The target was the Tetratricopeptide TPR_2 repeat protein from Chthoniobacter flavus.

Target sequence: MRLAPEASLGWLILGIVQYDRTRYDNALASLAQAAVLDPRNAMVHQYLGVTIGQKGWYSGAEDEMRKAIELDPSYAQAHFNLAVFYLQRNPPAVELARRHYERALELGAAPDPDVEKSLTPPKQ

Starting nanobody, numbered sequentially along the chain: DVQLQASGGGSVQAGGSLRLSCVASQNISNFLFLGWYRQVPGSQRERVALIANDITDYAGSVEGRFTISRDNAKNSIYLQMNNLKPEDSAVYYCRASNFNEYWGQGTQVTVSS

Predicted complex (target, then binder):
């Protein structure tokens, strides 16, 4: 147990650095390995989901954010990112996005004017 | 749109200290990746320090000497640089990102022998 979480952390750090360098395919591989080694780490699932979302694979990104929230229901960043991904659907899942955005705010996330603009209903 | 304003650079003798600051025009608490980078003319920008949630990572050349931190209430990211060396001389840039990335304008650090 202790060795697997520590090895997973190394892959998580590598994936974060690779993402930061815009090496998204490499980041995806590293974060997937982190998830294999520590599958109950909400942070790993969040960064994996963000990386999947960067590639435009929004359904997979949503799945990973839901896993992160399932593992840590008070994870403000995961609620925030899930709201963003719901807004990427066609059509946008506005009410699902609003619920998670409001939950993120309750948990201490900062208000985001761009997300709030996207939550405004379209004019009829 | 997010703007980052870096400051705190200057000239210092080797062994000295500087603290860089970067103030964001919007809340930094939602960014997943915050960092400091540096660039010497003619070279690519290199990562100096990264903070993501509770995880920090440093370039090997600065580990033990530099510390990245943030203050979400002040929308600010910091780099404490101790025991500075001439090879630390560079323009230092702060960075914040999620899906989009934002860069500060840079602040010059010059370390004399």
């Amino acid at each position: 147990m202790r060795l697997a979480p520590e090895a997973s952390l190394g892959w998580l750090i590598l994936g974060i650095v690779q993402y930061d360098r815009t090496r998204y395919d490499n980041a995806l591989a590293s974060l997937a390995q982190a998830a294999v080694l520590d599958p109950r780490n909400a942070m790993v699932h969040q960064y994996l989901g963000v990386t999947i979302g960067q590639k435009g694979w929004y359904s997979g990104a949503e799945d990973e954010m839901r896993k992160a929230i399932e593992l840590d229901p008070s994870y403000a960043q995961a609620h925030f990112n899930l709201a963003v991904f719901y807004l990427q659907r066609n059509p946008p899942a506005v009410e699902l996005a609003r619920r998670h955005y409001e939950r993120a705010l309750e948990l201490g996330a900062a208000p985001d004017p761009d997300v709030e603009k996207s939550l405004t209903p379209p004019k009829q | 749109d997010v703007q980052l304003q870096a400051s705190g650079g200057g000239s210092v003798q080797a062994g000295g200290s500087l603290r860089l600051s970067c103030v964001a025009s919007q809340n930094i608490s939602n960014f997943l990746f915050l960092g400091w980078y540096r660039q010497v003319p003619g070279s690519q920008r290199e990562r100096v320090a990264l903070i993501a949630n509770d995880i920090t990572d440093y370039a090997g050349s600065v580990e033990g000497r530099f510390t990245i931190s943030r203050d979400n209430a002040k929308n600010s990211i910091y780099l404490q640089m101790n025991n500075l060396k001439p090879e630390d001389s560079a323009v230092y840039y702060c960075r914040a990102s999620n899906f989009n990335e934002y860069w500060g304008q840079g602040t010059q650090v010059t370390v004399s022998s």

All structures and judgments about binding here came from computation, not from experiment.

The first design made the substitutions N30->V in CDR1 and I55->V in CDR2 of the starting nanobody, and the modelled interface deteriorated. Binder N30 had hydrogen-bonded to the backbone of target A110, which valine's side chain cannot do, and V30 rested against target F80 and A109 instead. Binder I55 had filled a hydrophobic patch of target L9, L12, I13 and M43, whereas the shorter valine touched I13 and I16. New salt bridges elsewhere evidently did not offset the losses, and the start remained the running best.

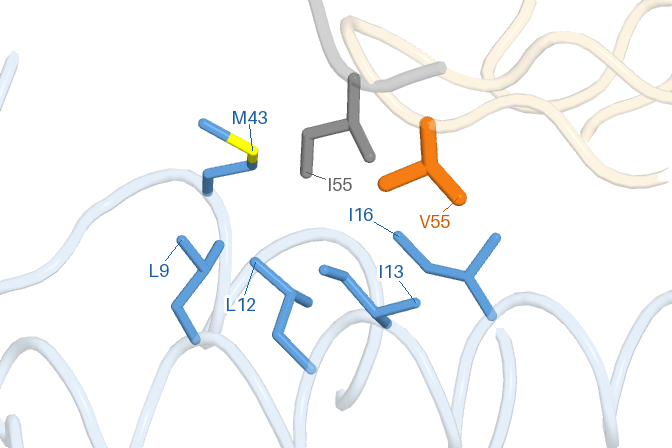
I55->V near target L9, L12, I13, I16 and M43, with the old side chain gray, the new one orange and target residues blue. Dashes in these pictures mark polar contacts in a single prediction; the discussion ignores those that don't recur across predictions.

With F31->T and I55->K, the modelled interface deteriorated sharply. The nanobody could not be placed reliably, so its new contacts were unknown. Binder F31 in CDR1 had only grazed target Q77, but I55 had sat among nonpolar target side chains, where a charged lysine would probably be costly to bury.

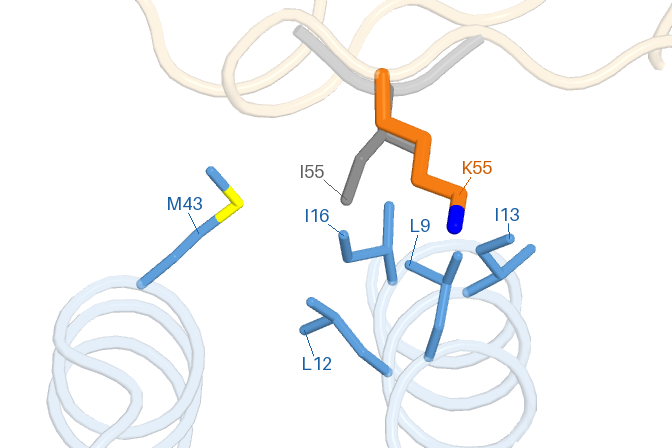
I55->K, overlaid on the earlier design's pose, near target L9, L12, I13 and M43.

Pairing I28->V with D57->Y also made the modelled interface deteriorate greatly and left the binding position uncertain. Binder I28 in CDR1 had made no consistent contact with the target, while D57 in CDR2 had lain against target I13 and V17. Tyrosine may have been too bulky there, although a change in the shape of CDR1 was also possible.

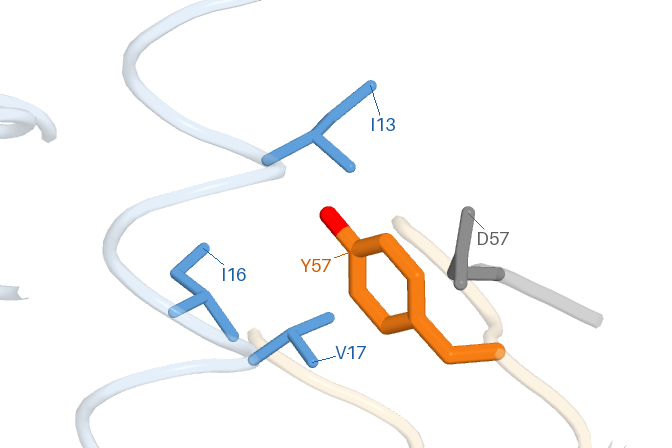
D57->Y beside target I13, I16 and V17.

The next design carried D57->T and F99->L, and its modelled interface deteriorated. No dependable pose emerged. Binder F99 in CDR3 had laid its ring against target V50, Q54 and F85, with its backbone hydrogen-bonded to Q54. Leucine kept the hydrophobic character but offered less surface, which may have mattered, as may the loss of the aspartate at 57.

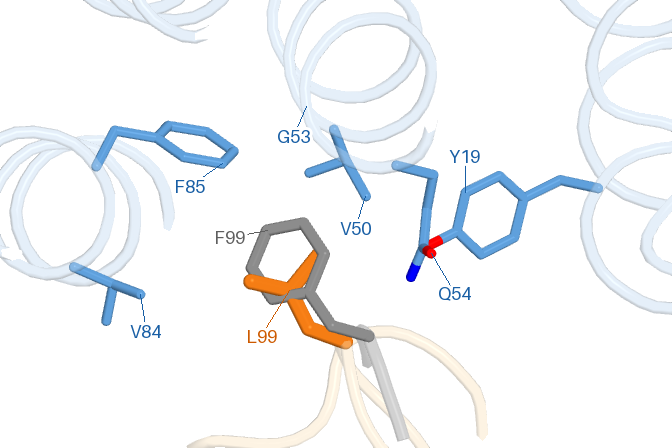
F99->L among target V50, G53, Q54, V84 and F85.

F31->I together with R95->Y caused a large deterioration of the modelled interface, with no clear placement on the target. Binder R95 in CDR3 had formed a salt bridge with target D20, which a neutral tyrosine cannot reproduce. That seemed a likelier cause than losing the marginal contact of binder F31.

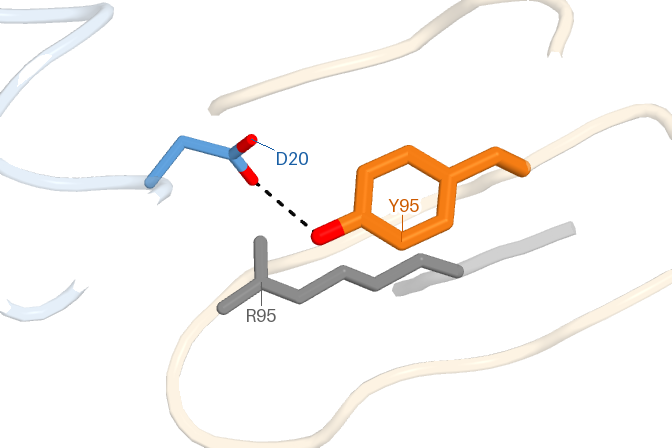
R95->Y beside target D20.

When CDR1 received N30->Q and L32->F, the modelled interface deteriorated and the pose became unreliable. Binder L32 had nestled against target Y47, V50 and Q77, with a backbone hydrogen bond to Y47. A rigid ring may have fitted that space poorly, and the longer glutamine may have misplaced the amide with which binder N30 had reached target A110.

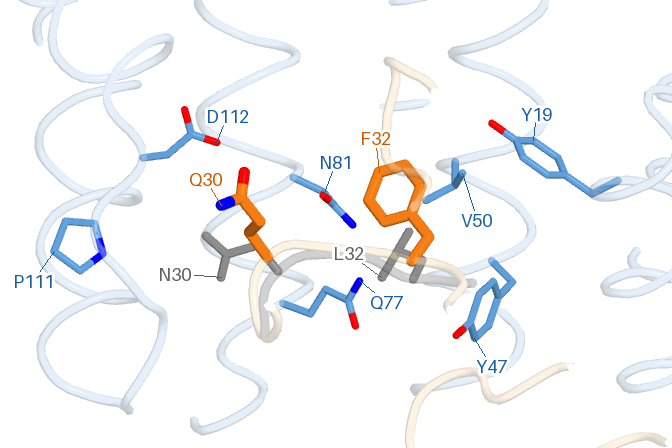
L32->F and N30->Q near target Y47, V50, Q77, P111 and D112.

The substitutions F31->M and N53->R led to a steep deterioration of the modelled interface. Binder N53 in CDR2 had touched target M43 and hydrogen-bonded to target Y47 and Y75. A long, charged arginine plausibly could not take the small amide's place, but without a trustworthy pose this remained a guess, and position 31 may have contributed.

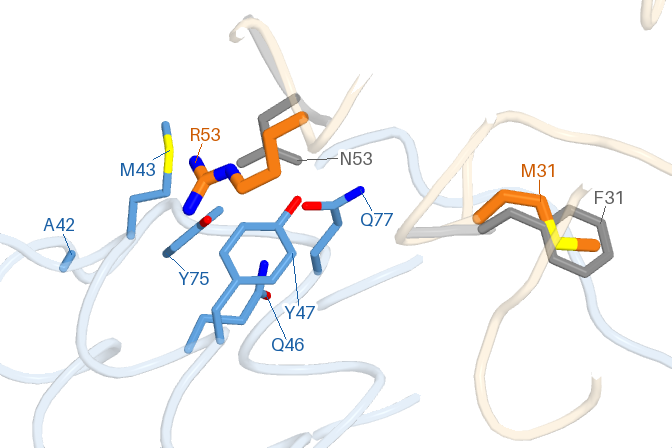
N53->R and F31->M, overlaid on the earlier design's pose, near target M43, Y47, Y75 and Q77.

In the design with L50->F and D57->G, both in CDR2, the modelled interface deteriorated heavily and the nanobody had no settled position. Binder L50 had leaned on target I16 and V17, and binder D57 on I13 and V17 of the same helix. Enlarging one side chain while removing the other may have spoiled the fit along that helix.

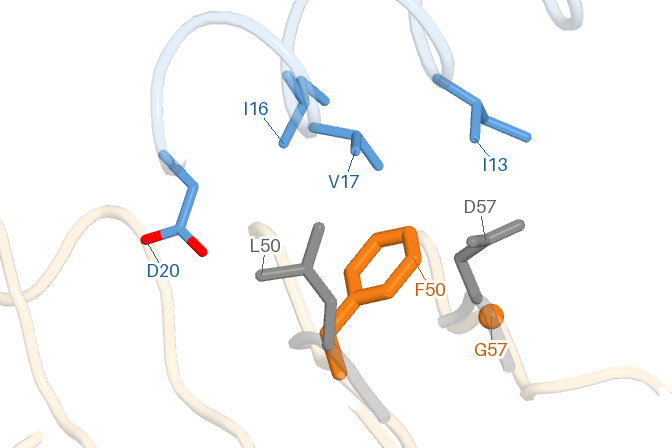
L50->F and D57->G along target I13, I16, V17 and D20.

Introducing F33->G in CDR1 and N98->G in CDR3 made the modelled interface deteriorate severely, leaving no credible pose. Binder F33 had contacted target I16, Y19 and Y47, and glycine left nothing to fill that space. Binder N98 had hydrogen-bonded to target Y19 through its backbone, so its side chain seemed the smaller loss.

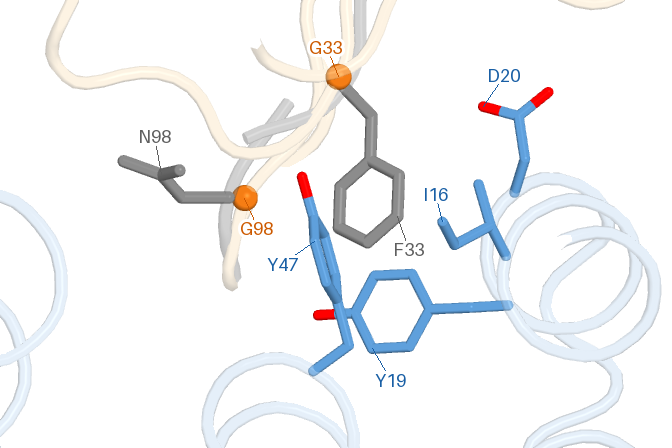
F33->G and N98->G, overlaid on the earlier design's pose, near target I16, Y19, D20 and Y47.

With F33->N and N98->G, the modelled interface improved. Binder N33 exchanged the ring's nonpolar contacts for hydrogen bonds to target D20 and Y47, and binder G98 kept the backbone bond to target Y19. Elsewhere, binder A52 lost contact with target Y47, and binder N53 lost its bond to target Y75. This design differed from the previous one only at position 33, so asparagine clearly outperformed glycine there, probably by satisfying the target's polar groups. The effect of N98->G itself was not isolated. Both substitutions were carried forward in the new running best.

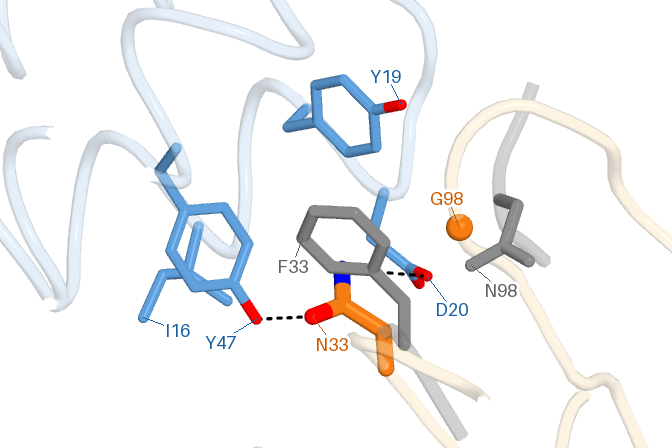
F33->N and N98->G near target I16, Y19, D20 and Y47.

Adding D57->N and R95->Y to that running best made the modelled interface deteriorate greatly, and the pose could not be trusted. Binder D57 had been touching target V17, and asparagine preserved its size but not its charge. Tyrosine at 95 again removed the arginine that paired with target D20, which was the more obvious loss.

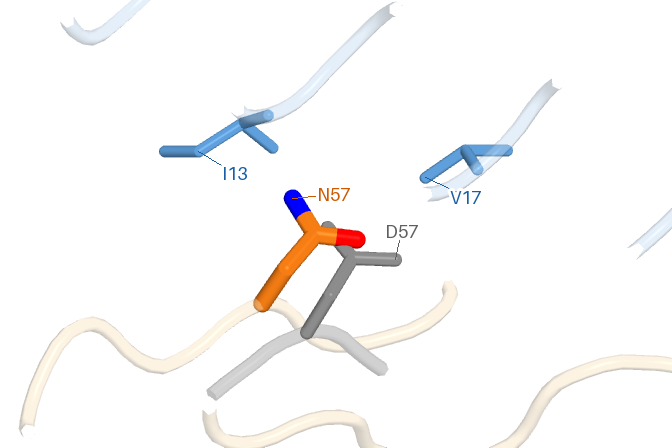
D57->N beside target I13 and V17.

L32->H and F99->S brought a large deterioration of the modelled interface, and no firm placement was found. In the running best, binder L32 had touched target Q46, Y47 and V50, while binder F99 had covered target G53, Q54 and F85. Both replacements were more polar, and serine was far smaller, so hydrophobic contact was probably lost from both loops.

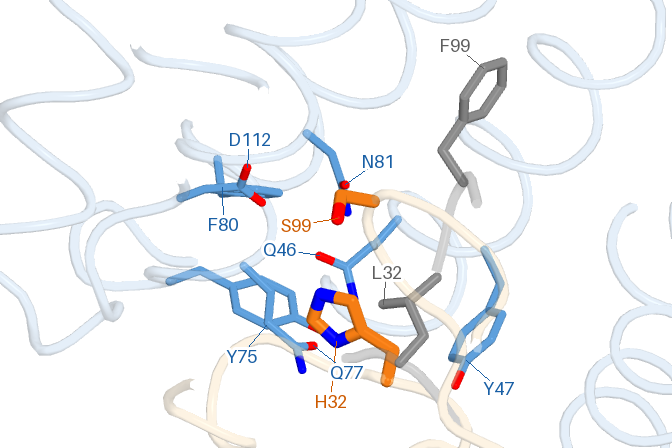
L32->H and F99->S, overlaid on the earlier design's pose, with target Q46, Y47, Q77, F80 and N81.

For the combination of I55->L and F99->W, the modelled interface improved greatly. Binder W99 kept the phenylalanine's contacts and its backbone bond to target Q54, and the larger ring extended to target Y58, V84 and Q88. Binder L55 stayed against target L9, L12 and M43 but gave up I13, which binder D57 now touched, while binder S29 lost a backbone bond to target Q77. The tryptophan's wider coverage was the most visible explanation, though neither substitution was tried alone. This design became the running best, and both were kept.

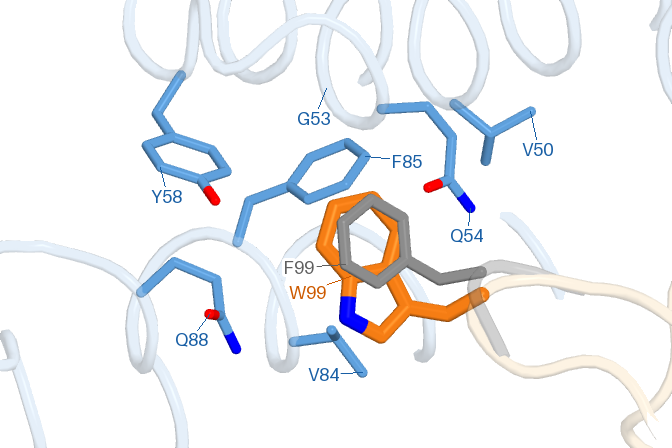
F99->W among target G53, Q54, Y58, V84, F85 and Q88.

From there, L55->V with R95->Y made the modelled interface deteriorate sharply. Binder V55 touched target L9 and I13 but no longer reached L12 or M43. Binder Y95 still hydrogen-bonded to target D20, but the arginine's salt bridge and its bond to the D20 backbone were gone. Binder Y37 and L50 also lost their contacts with D20, suggesting that a neutral hydrogen bond could not sustain the network around this aspartate.

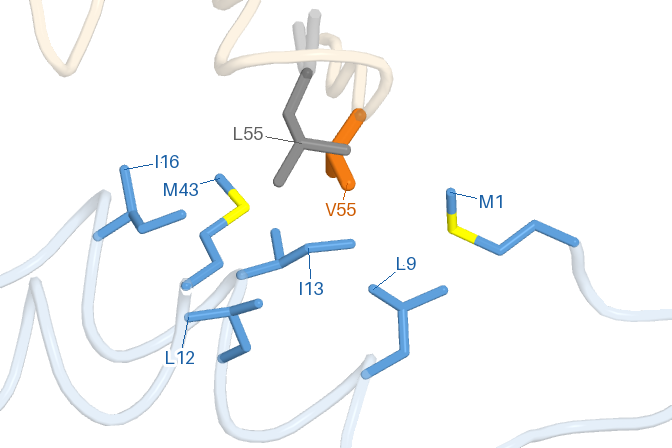
L55->V near target L9, L12, I13, I16 and M43.

Another design introduced L32->W and G98->K, and the modelled interface deteriorated by a wide margin. Binder W32 kept the backbone bond to target Y47 and reached target N81, but lost the leucine's close fit against Y47. Binder K98 retained the backbone bond to target Y19 and added a salt bridge to target D112. Meanwhile, binder W99 lost contact with target Y58, and binder L50 with target D20. The larger side chains may have shifted the nanobody, although these contacts did not fully explain so large a decline.

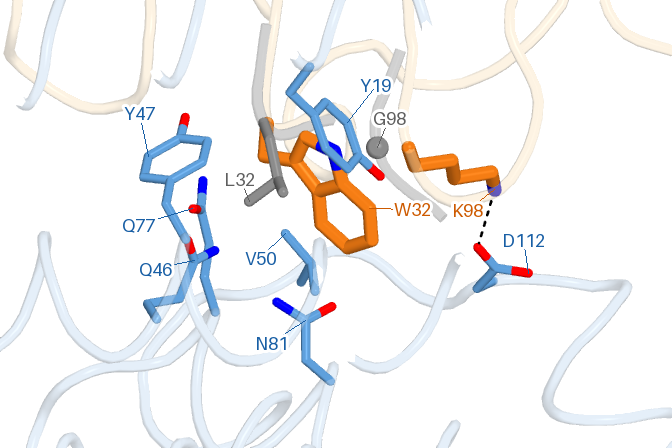
L32->W and G98->K near target Y19, Y47, V50, Q77, N81 and D112.

N33->L combined with L55->I produced a large deterioration of the modelled interface. Binder L33 touched target I16, Y19 and D20 but could not make the asparagine's hydrogen bonds to D20 and Y47, and binder S97 also lost its bond to D20. Binder I55 kept the leucine's contacts and regained target I13. The likelier cause was therefore a nonpolar side chain pressed against the target's aspartate, though the two substitutions were not separated.

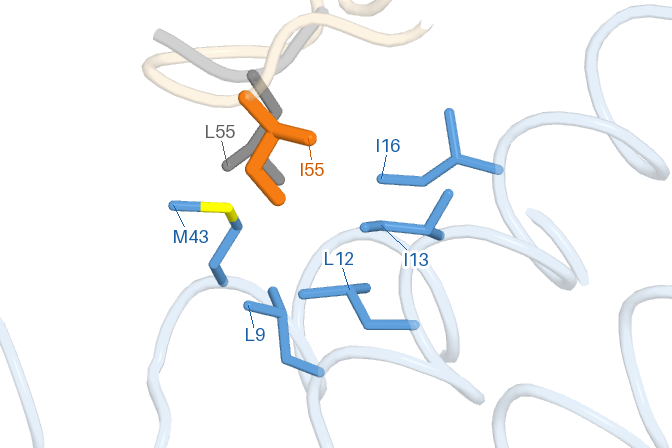
L55->I near target L9, L12, I13, I16 and M43.

The best design overall carried F33->N, I55->L, N98->G and F99->W. Its modelled interface was greatly improved over the start and was predicted with confidence.

Final sequence: DVQLQASGGGSVQAGGSLRLSCVASQNISNFLNLGWYRQVPGSQRERVALIANDLTDYAGSVEGRFTISRDNAKNSIYLQMNNLKPEDSAVYYCRASGWNEYWGQGTQVTVSS

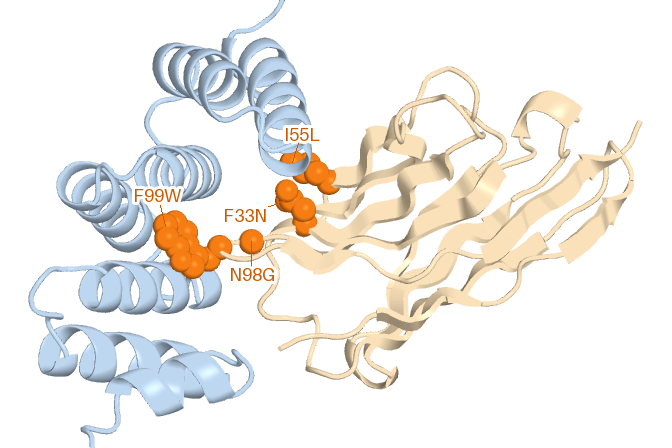
The whole final complex, with the target pale blue, the binder pale orange and the side chains that differ from the start as orange spheres.

For this target, the predictions favored a polar center flanked by hydrophobic contacts. At the center, target D20 was best served by arginine at binder position 95, with hydrogen bonds from binder N33, Y37 and S97. On one side, a large aromatic at binder 99, preferably tryptophan, covered target G53, Q54, Y58, V84, F85 and Q88. On the other, leucine at binder 55 met target L9, L12 and M43, while binder L50, A52 and D57 lined the helix bearing I13, I16 and V17. Leucine at binder 32 fitted against target Y47, V50 and Q77, the asparagines at binder 30 and 53 reached target A110 and M43, and binder 98 needed only its backbone to bond to target Y19.

The predictions disfavored designs with tyrosine at binder 95, glycine or leucine at 33, valine or lysine at 55, a smaller side chain at 99, or a ring at 32. Every design that replaced binder N30, F31, L50, N53 or D57 also fared worse. Because substitutions always came in pairs, these preferences were mostly inferences, best supported where they recurred, as with keeping a positive charge opposite target D20.